How does a small helical protein grip a surface where greasy leucines and aromatic rings lie beside charged arginines and proline-rich loops? This site poses that problem for a 74-residue minibinder. The target is a Streptomyces protein containing a bacterial transcriptional activator domain.

Target sequence: MPYLYYAVHKYPLRERFVWLLMLALYRSDRGNEALTVYADHRSRVVRELGAEPGQALRALQGRLLLQDPQLMVLSTLRQDSGAAGGPPTPFPESPLARQSPLR

Starting binder: SSEEEKRRIRARIRQLVREFRAWVRARRHLIAEISRLTGVSYAEVAAELAEDRRRDLREFREIRRELRRRLRAA

Co-folded model of the target and the binder:
């Protein structure tokens, strides 16, 4: 998962990358690292935006704490997003936070 | 001096382009990682990240345009 780490480093406020990194860590039997990734992200969002993480990240953190076995199946992302008539999405959309460009 | 400022701005443009090109290359590997993680095809993952890609390209172009404007004014 080196490229998910790179994506989170490059775009730390894009919560879909944080979400995918947390899932990848959990599926690799690194659930405590996934919770650390969440905590670091929460600290950044509180500090920089005065907000809490989005609902999708909060829900994933709760499922990690419960060691939800459905997170281990390959179709979990489609199950979480499959309620509407649109195509399945592999991951949630983050709250509106623009990447700060290089200055 | 004006020439020193121009050199600094040109260097920032080169750095911006290098960093964006590195991200474009990394994005292909990222899509492959997500595809393996989720079982979703590469093409579907690329489609899900298409708006992110357009936003990144738009932001790159905006910053580059602003730096080019500053270069002309220096």
């Amino acid at each position: 998962m080196p490229y998910l780490y790179y994506a989170v480093h490059k775009y730390p406020l894009r919560e879909r990358f944080v979400w995918l990194l947390m899932l990848a860590l959990y599926r690799s039997d690194r659930g405590n690292e996934a919770l650390t990734v969440y905590a670091d992200h929460r600290s950044r969002v509180v500090r920089e935006l005065g907000a809490e993480p989005g609902q999708a990240l909060r829900a994933l953190q709760g499922r990690l704490l419960l060691q939800d076995p459905q997170l281990m199946v390959l179709s979990t992302l489609r199950q979480d997003s499959g309620a509407a008539g649109g195509p399945p999405t592999p991951f949630p959309e983050s709250p509106l936070a623009r990447q700060s460009p290089l200055r | 001096s004006s020439e020193e400022e121009k050199r600094r701005i040109r260097a920032r443009i080169r750095q911006l382009v290098r960093e964006f090109r590195a991200w474009v290359r990394a994005r292909r590997h990222l899509i492959a990682e997500i595809s393996r993680l989720t079982g979703v095809s590469y093409a579907e993952v690329a489609a899900e990240l298409a708006e992110d890609r357009r936003r990144d390209l738009r932001e790159f172009r905006e910053i580059r345009r602003e730096l080019r404007r500053r270069l002309r004014a220096a």

All structures and binding changes here are computed, not measured. Spelled-out residues (tryptophan 23) belong to the binder, and three-letter names (Tyr6) to the target. Each mutant is built on, and compared with, the best design so far.

Would mutating tryptophan 23 to asparagine, threonine 38 to serine and aspartate 52 to leucine compromise the binder's hold? The tryptophan lies against Tyr6, Ala7, Lys10 and Tyr11, hydrogen-bonding to Tyr11. The threonine meets Leu77, and the aspartate grazes Arg14, Arg16 and Phe17.

Yes, the predicted hold suffers badly, and no reliable pose emerges. Losing the broad ring is a plausible cause, though the mutations cannot be separated.

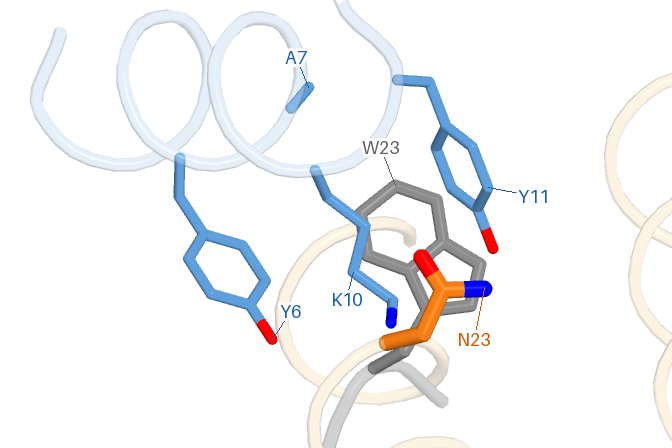
Tryptophan 23 to asparagine, overlaid on the earlier pose near Tyr6 and Tyr11, with the old side chain gray, the new orange and target residues blue. Dashes in these pictures mark polar contacts in a single prediction; the discussion ignores those that don't recur across predictions.

Would glutamate 33 to tyrosine with isoleucine 63 to tryptophan be worth keeping? The glutamate touches Met1 and Tyr3 and hydrogen-bonds to the backbone of Tyr3 and Leu4; the isoleucine only brushes Leu102.

No, predicted binding declines steeply, leaving the pose uncertain. The carboxylate may cap the start of a target helix, a job tyrosine does poorly.

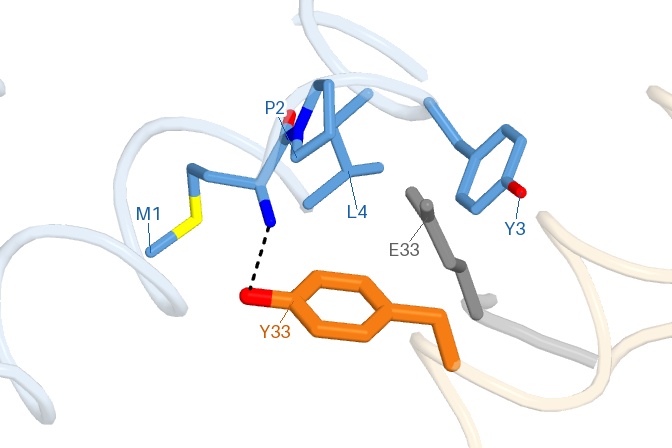
Glutamate 33 to tyrosine, beside Met1, Tyr3 and Leu4.

Does leucine 37 to glutamine make a weaker binder? The leucine rests on Leu20, Leu23 and Ala24, its backbone hydrogen-bonded to Arg27.

Yes, far weaker in the prediction, with no trustworthy placement. A polar amide probably sheds water reluctantly on this oily patch.

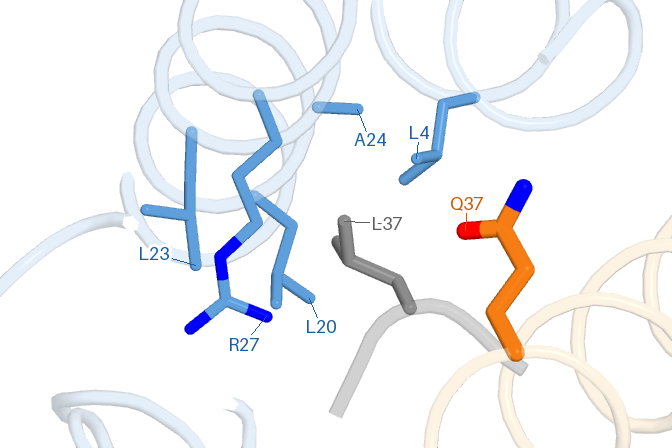
Leucine 37 to glutamine, overlaid on the earlier pose near Leu20, Leu23 and Ala24.

Is the glutamate 19 to phenylalanine mutant a stronger binder? This glutamate has no lasting target partner.

No, it is predicted to be much weaker, and its pose is unresolved. The starting contacts do not explain why.

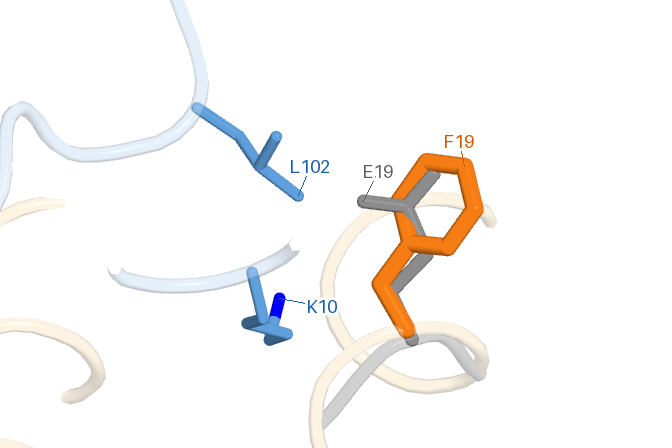
Glutamate 19 to phenylalanine, overlaid on the earlier pose near Lys10 and Leu102.

Would you keep or drop glutamate 33 to phenylalanine with leucine 37 to phenylalanine? The glutamate holds the backbone of Tyr3 and Leu4; the leucine covers Leu20, Leu23 and Ala24.

Drop it; modelled binding suffers greatly, with no dependable pose. Phenylalanine cannot replace the glutamate's hydrogen bonds, and rings one turn apart may crowd the interface.

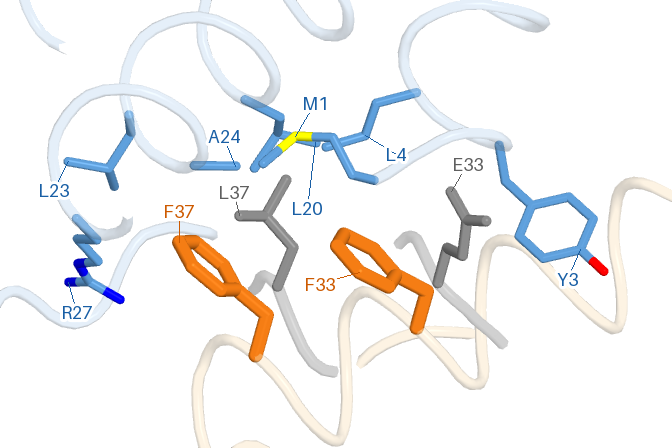
Leucine 37 and glutamate 33, each to phenylalanine, near Tyr3, Leu4, Leu20 and Ala24.

With alanine 26 to phenylalanine, is binding tightened or loosened? The alanine sits against Tyr3 and Tyr6.

Tightened, the prediction says, and the mutation is carried forward. The ring keeps both tyrosines and reaches Ala7, probably burying more nonpolar surface. The binder also shifts: phenylalanine 20 meets Leu96, leucine 37 meets Met1, and tryptophan 23 no longer nestles against Tyr6, Lys10 or Tyr11.

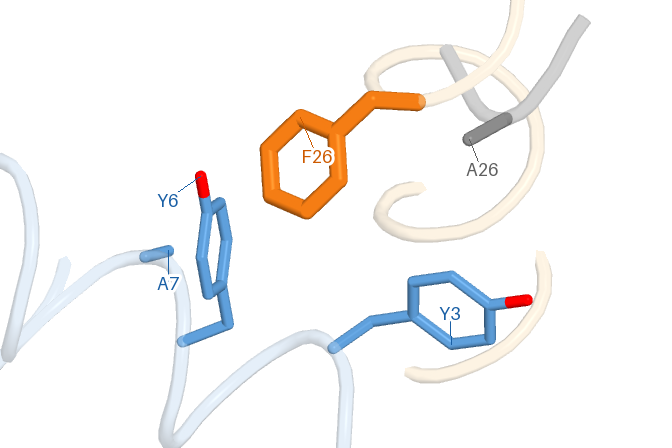
Alanine 26 to phenylalanine, beside Tyr3, Tyr6 and Ala7.

Would glutamate 19 to arginine, leucine 30 to valine and glutamate 44 to isoleucine compromise the hold? Glutamate 19 skims Pro95 and Leu96, the leucine sits among Tyr3, Leu4, Ala7 and Phe17, and glutamate 44 hydrogen-bonds to Thr76.

Yes, the computed loss is severe, and no convincing complex forms. Valine may leave a central cavity, although the charge reversal and lost hydrogen bond could also matter.

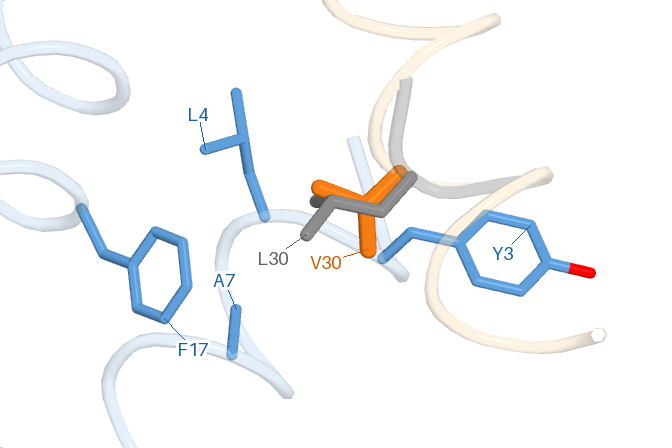
Leucine 30 to valine, overlaid on the earlier pose near Tyr3, Leu4, Ala7 and Phe17.

Is arginine 12 to lysine with arginine 27 to methionine worth adopting? Arginine 12 just reaches Ser100 and Leu102, while arginine 27 has no regular partner.

Yes, predicted binding improves, and both mutations stay. The lysine makes no consistent contact, but the methionine finds Phe17, and tryptophan 23 settles against Tyr11 and Phe17. A flexible nonpolar chain plausibly suits this aromatic neighborhood better than a charge.

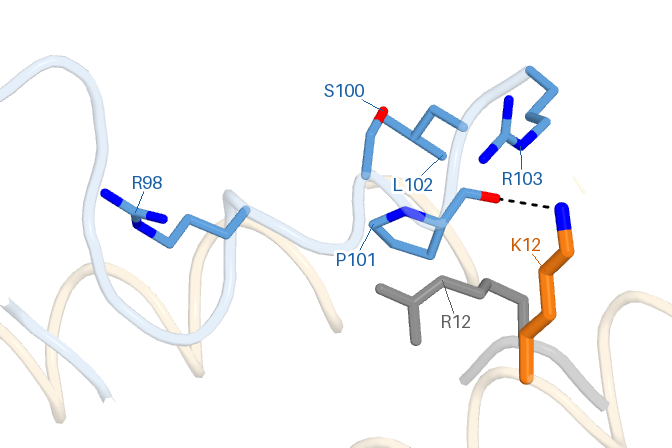
Arginine 12 to lysine, near Ser100, Leu102 and Arg103.

Do threonine 38 to isoleucine, arginine 53 to leucine and arginine 64 to tyrosine weaken the binder? The threonine touches Leu23, Ala24 and Arg27; neither arginine steadily engages the target.

No, it is predicted to be stronger, and all three are retained. Isoleucine contacts Leu23, Ala24 and Leu77, keeping a backbone hydrogen bond to Arg27. Lysine 12 and glutamine 15 gain Leu102, while tryptophan 23 slips off Tyr11 and Phe17. Better hydrophobic fit may help, as may less positive charge facing an arginine-bearing site.

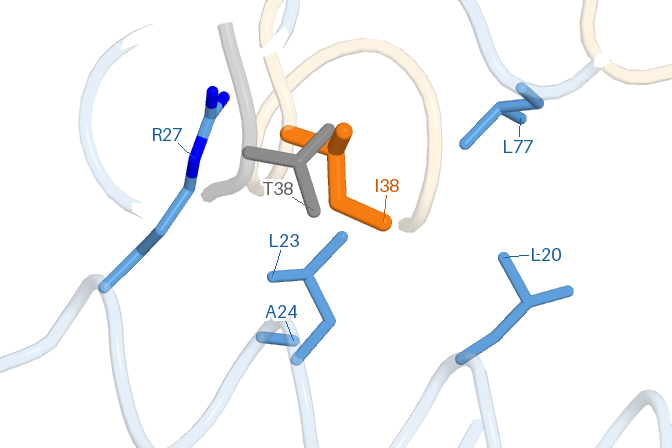
Threonine 38 to isoleucine, among Leu23, Ala24, Arg27 and Leu77.

Does aspartate 56 to glutamine give a stronger binder than the best design so far? The aspartate, on the second helix, forms a salt bridge with Arg14 and touches Pro95.

No, modelled binding is far weaker. Glutamine merely grazes Tyr11 and Arg14, and the pose moves, shedding contacts with Pro101 and Leu102. The charge pair probably anchors this helix.

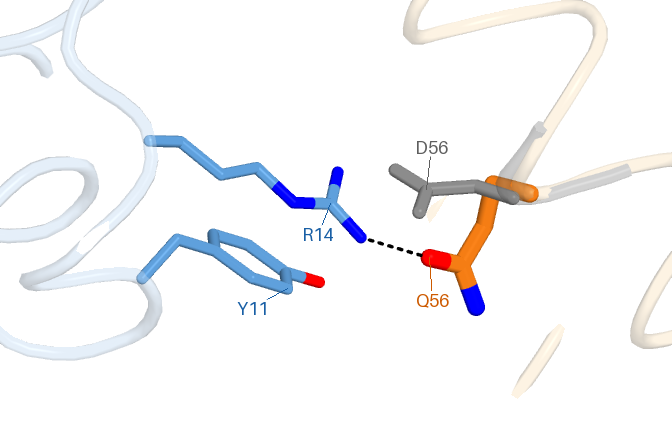
Aspartate 56 to glutamine near Tyr11 and Arg14, with the old binder overlaid on the new pose.

Would you keep or drop leucine 37 to valine? The leucine now touches Met1 and Ala24.

Either way; predicted binding hardly shifts, and leucine stays. Valine keeps both partners, suggesting that a smaller aliphatic group suffices where glutamine earlier did not.

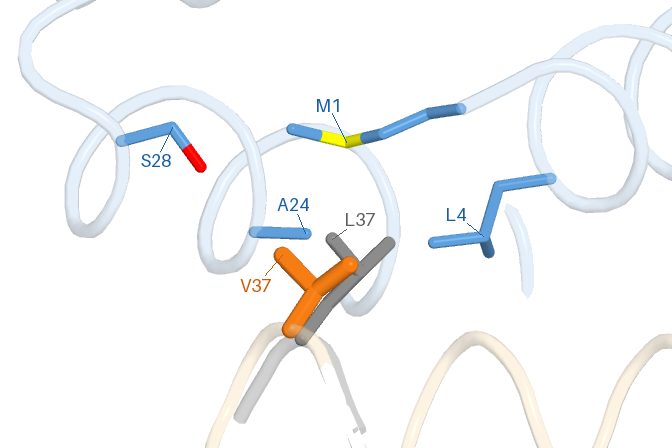
Leucine 37 to valine, beside Met1 and Ala24.

With histidine 29 to isoleucine and glutamate 33 to phenylalanine, does binding tighten or loosen? Both old residues touch Tyr3, and the glutamate still bonds to the target's backbone.

It loosens sharply in the model. Both replacements contact Tyr3, and the ring reaches Leu4, but the backbone hydrogen bonds vanish. Nonpolar contact seems a poor substitute, although position 33 is never mutated alone.

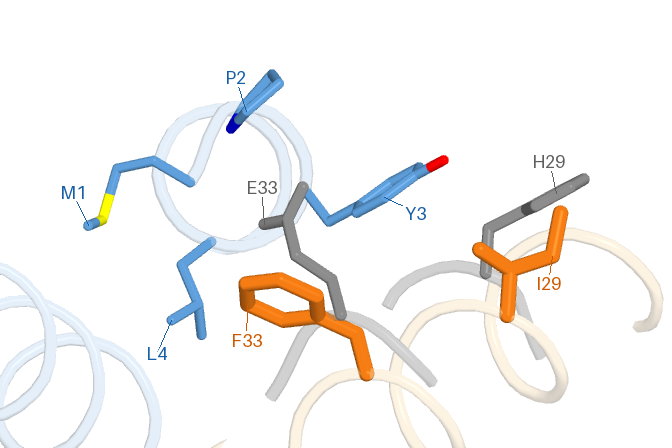
Glutamate 33 to phenylalanine and histidine 29 to isoleucine, near Tyr3 and Leu4.

Would phenylalanine 26 to alanine, histidine 29 to arginine and isoleucine 38 to threonine compromise the hold? The phenylalanine covers Tyr3, Tyr6 and Ala7, the histidine meets Tyr3, and the isoleucine touches Leu23, Ala24 and Leu77.

Yes, the expected hold is far poorer. Alanine retains only Tyr6, arginine stays on Tyr3, and threonine touches Thr76 instead. Shrinking two hydrophobic anchors is the likely cost.

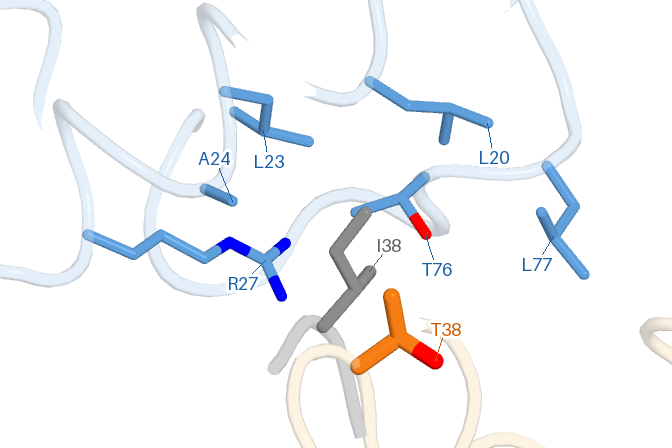
Isoleucine 38 to threonine, near Leu23, Ala24, Thr76 and Leu77.

Are glutamine 15 to glutamate, glutamate 19 to aspartate and aspartate 52 to glutamate worth keeping? The glutamine lies on Pro101 and Leu102, glutamate 19 hydrogen-bonds to Ser100 and the Ala97 backbone, and aspartate 52 pairs with Arg16.

No, computed binding declines. Glutamates 15 and 52 form salt bridges with Arg103 and Arg14 respectively, while aspartate 19 touches Gln99. These apparently fail to repay the lost hydrogen bonds and Leu102 contacts.

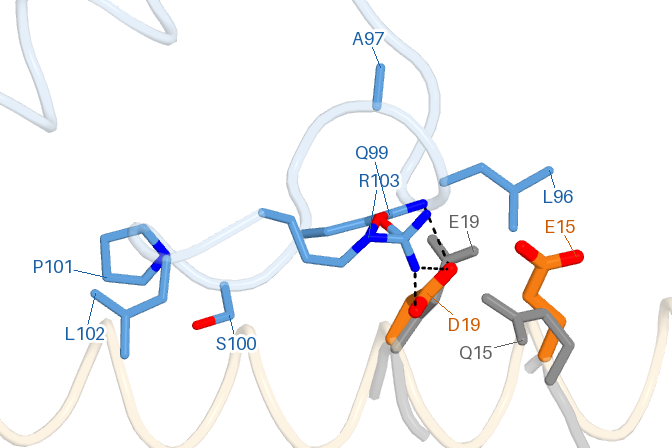
Glutamate 19 to aspartate and glutamine 15 to glutamate, near Ala97, Gln99, Ser100 and Arg103.

Do glutamine 15 to glutamate, aspartate 52 to glutamate and isoleucine 63 to histidine make a weaker binder? The glutamine touches Pro101 and Leu102, the aspartate Arg16, and the isoleucine Leu96.

Yes, weaker by prediction. Positions 15 and 63 disengage, glutamate 52 only brushes Arg14 and Arg16, and glutamate 19 loses its hydrogen bonds. A looser grip on the target's tail may again be responsible.

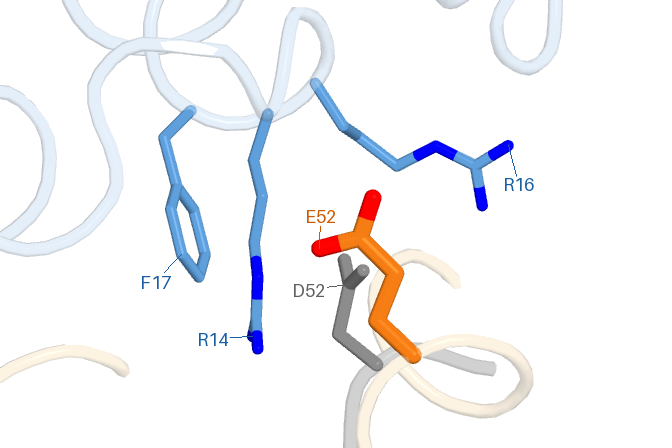
Aspartate 52 to glutamate, beside Arg14, Arg16 and Phe17.

Is the glutamate 51 to arginine mutant stronger? The glutamate forms a salt bridge with Arg16.

No, it is predicted to be about equivalent, so glutamate remains. The arginine finds no stable partner. Perhaps this bridge is dispensable because aspartate 52 also pairs with Arg16.

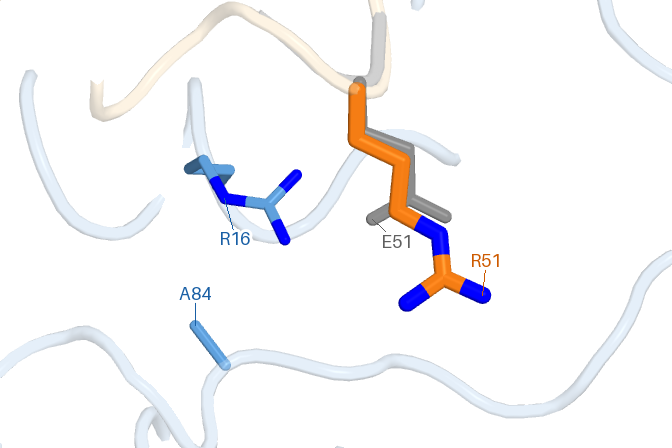
Glutamate 51 to arginine, near Arg16 and Ala84.

Would you keep phenylalanine 26 to alanine, isoleucine 38 to threonine and aspartate 52 to serine? The ring spans Tyr3, Tyr6 and Ala7, the isoleucine meets Leu23, Ala24 and Leu77, and the aspartate pairs with Arg16.

Drop them; predicted binding suffers heavily, and no pose is convincing. Removing hydrophobic bulk and a salt bridge together probably leaves too little grip.

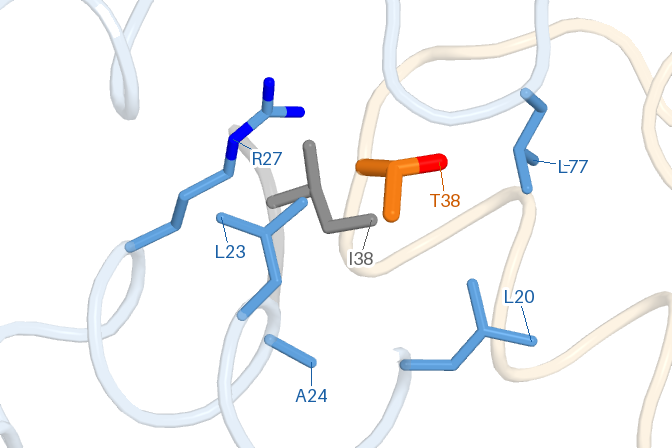
Isoleucine 38 to threonine, beside Leu20, Leu23, Ala24 and Leu77.

With phenylalanine 26 to tryptophan, glutamate 48 to valine and leucine 49 to methionine, is binding tightened or loosened? The phenylalanine contacts Tyr3, Tyr6 and Ala7, the glutamate Arg16 and Leu77, and the leucine Arg16 and Phe17.

Loosened, according to the model. Tryptophan adds Tyr11, valine reaches Leu20 and Arg78, and methionine lies on Phe17 and Leu20. However, the binder shifts and gives up contacts with Pro101 and Leu102, which may outweigh the local gains.

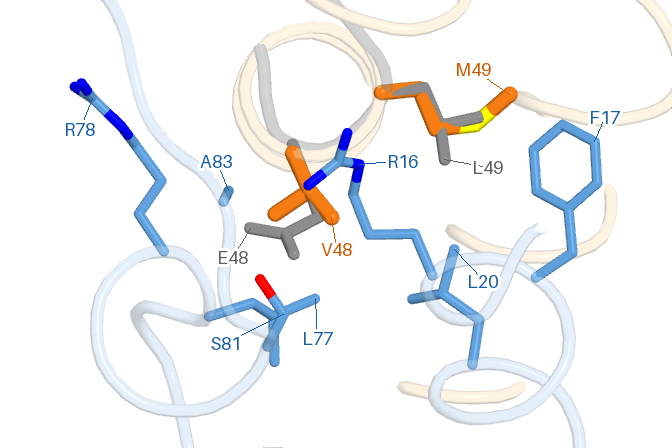
Glutamate 48 to valine and leucine 49 to methionine near Arg16, Phe17, Leu20 and Leu77, with the old binder overlaid on the new pose.

The best design overall, predicted to bind far better than the start, carries lysine 12, phenylalanine 26, methionine 27, isoleucine 38, leucine 53 and tyrosine 64, and its interface is modelled with confidence.

Final binder: SSEEEKRRIRAKIRQLVREFRAWVRFMRHLIAEISRLIGVSYAEVAAELAEDLRRDLREFREIYRELRRRLRAA

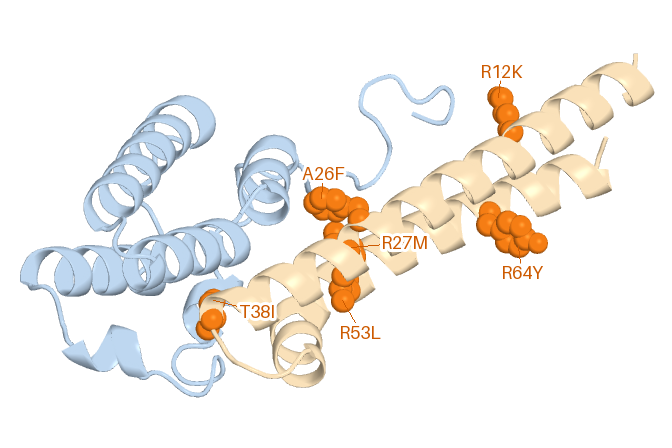
The final complex, with the target pale blue, the binder pale orange and side chains that differ from the start as orange spheres.

The predictions favor a nonpolar stripe along the binder's first helix: phenylalanine 26 against Tyr3 and Tyr6, methionine 27 beside Tyr11, leucine 30 and isoleucine 34 around Leu4, leucine or valine at 37, and isoleucine 38 between Leu23 and Leu77. Of these, only positions 26 and 37 are tested alone.

They also favor well-placed carboxylates: glutamate 33 at the backbone of Tyr3 and Leu4, aspartate 56 at Arg14 and, less certainly, aspartate 52 at Arg16, whereas the charge at binder position 51 matters little. Glutamine 15, glutamate 19 and isoleucine 63 hold the target's tail. The changes to avoid are polar or much smaller groups in the stripe, aromatic rings in place of glutamates 19 and 33, loss of the charge at 56, and local gains that cost contact with the tail.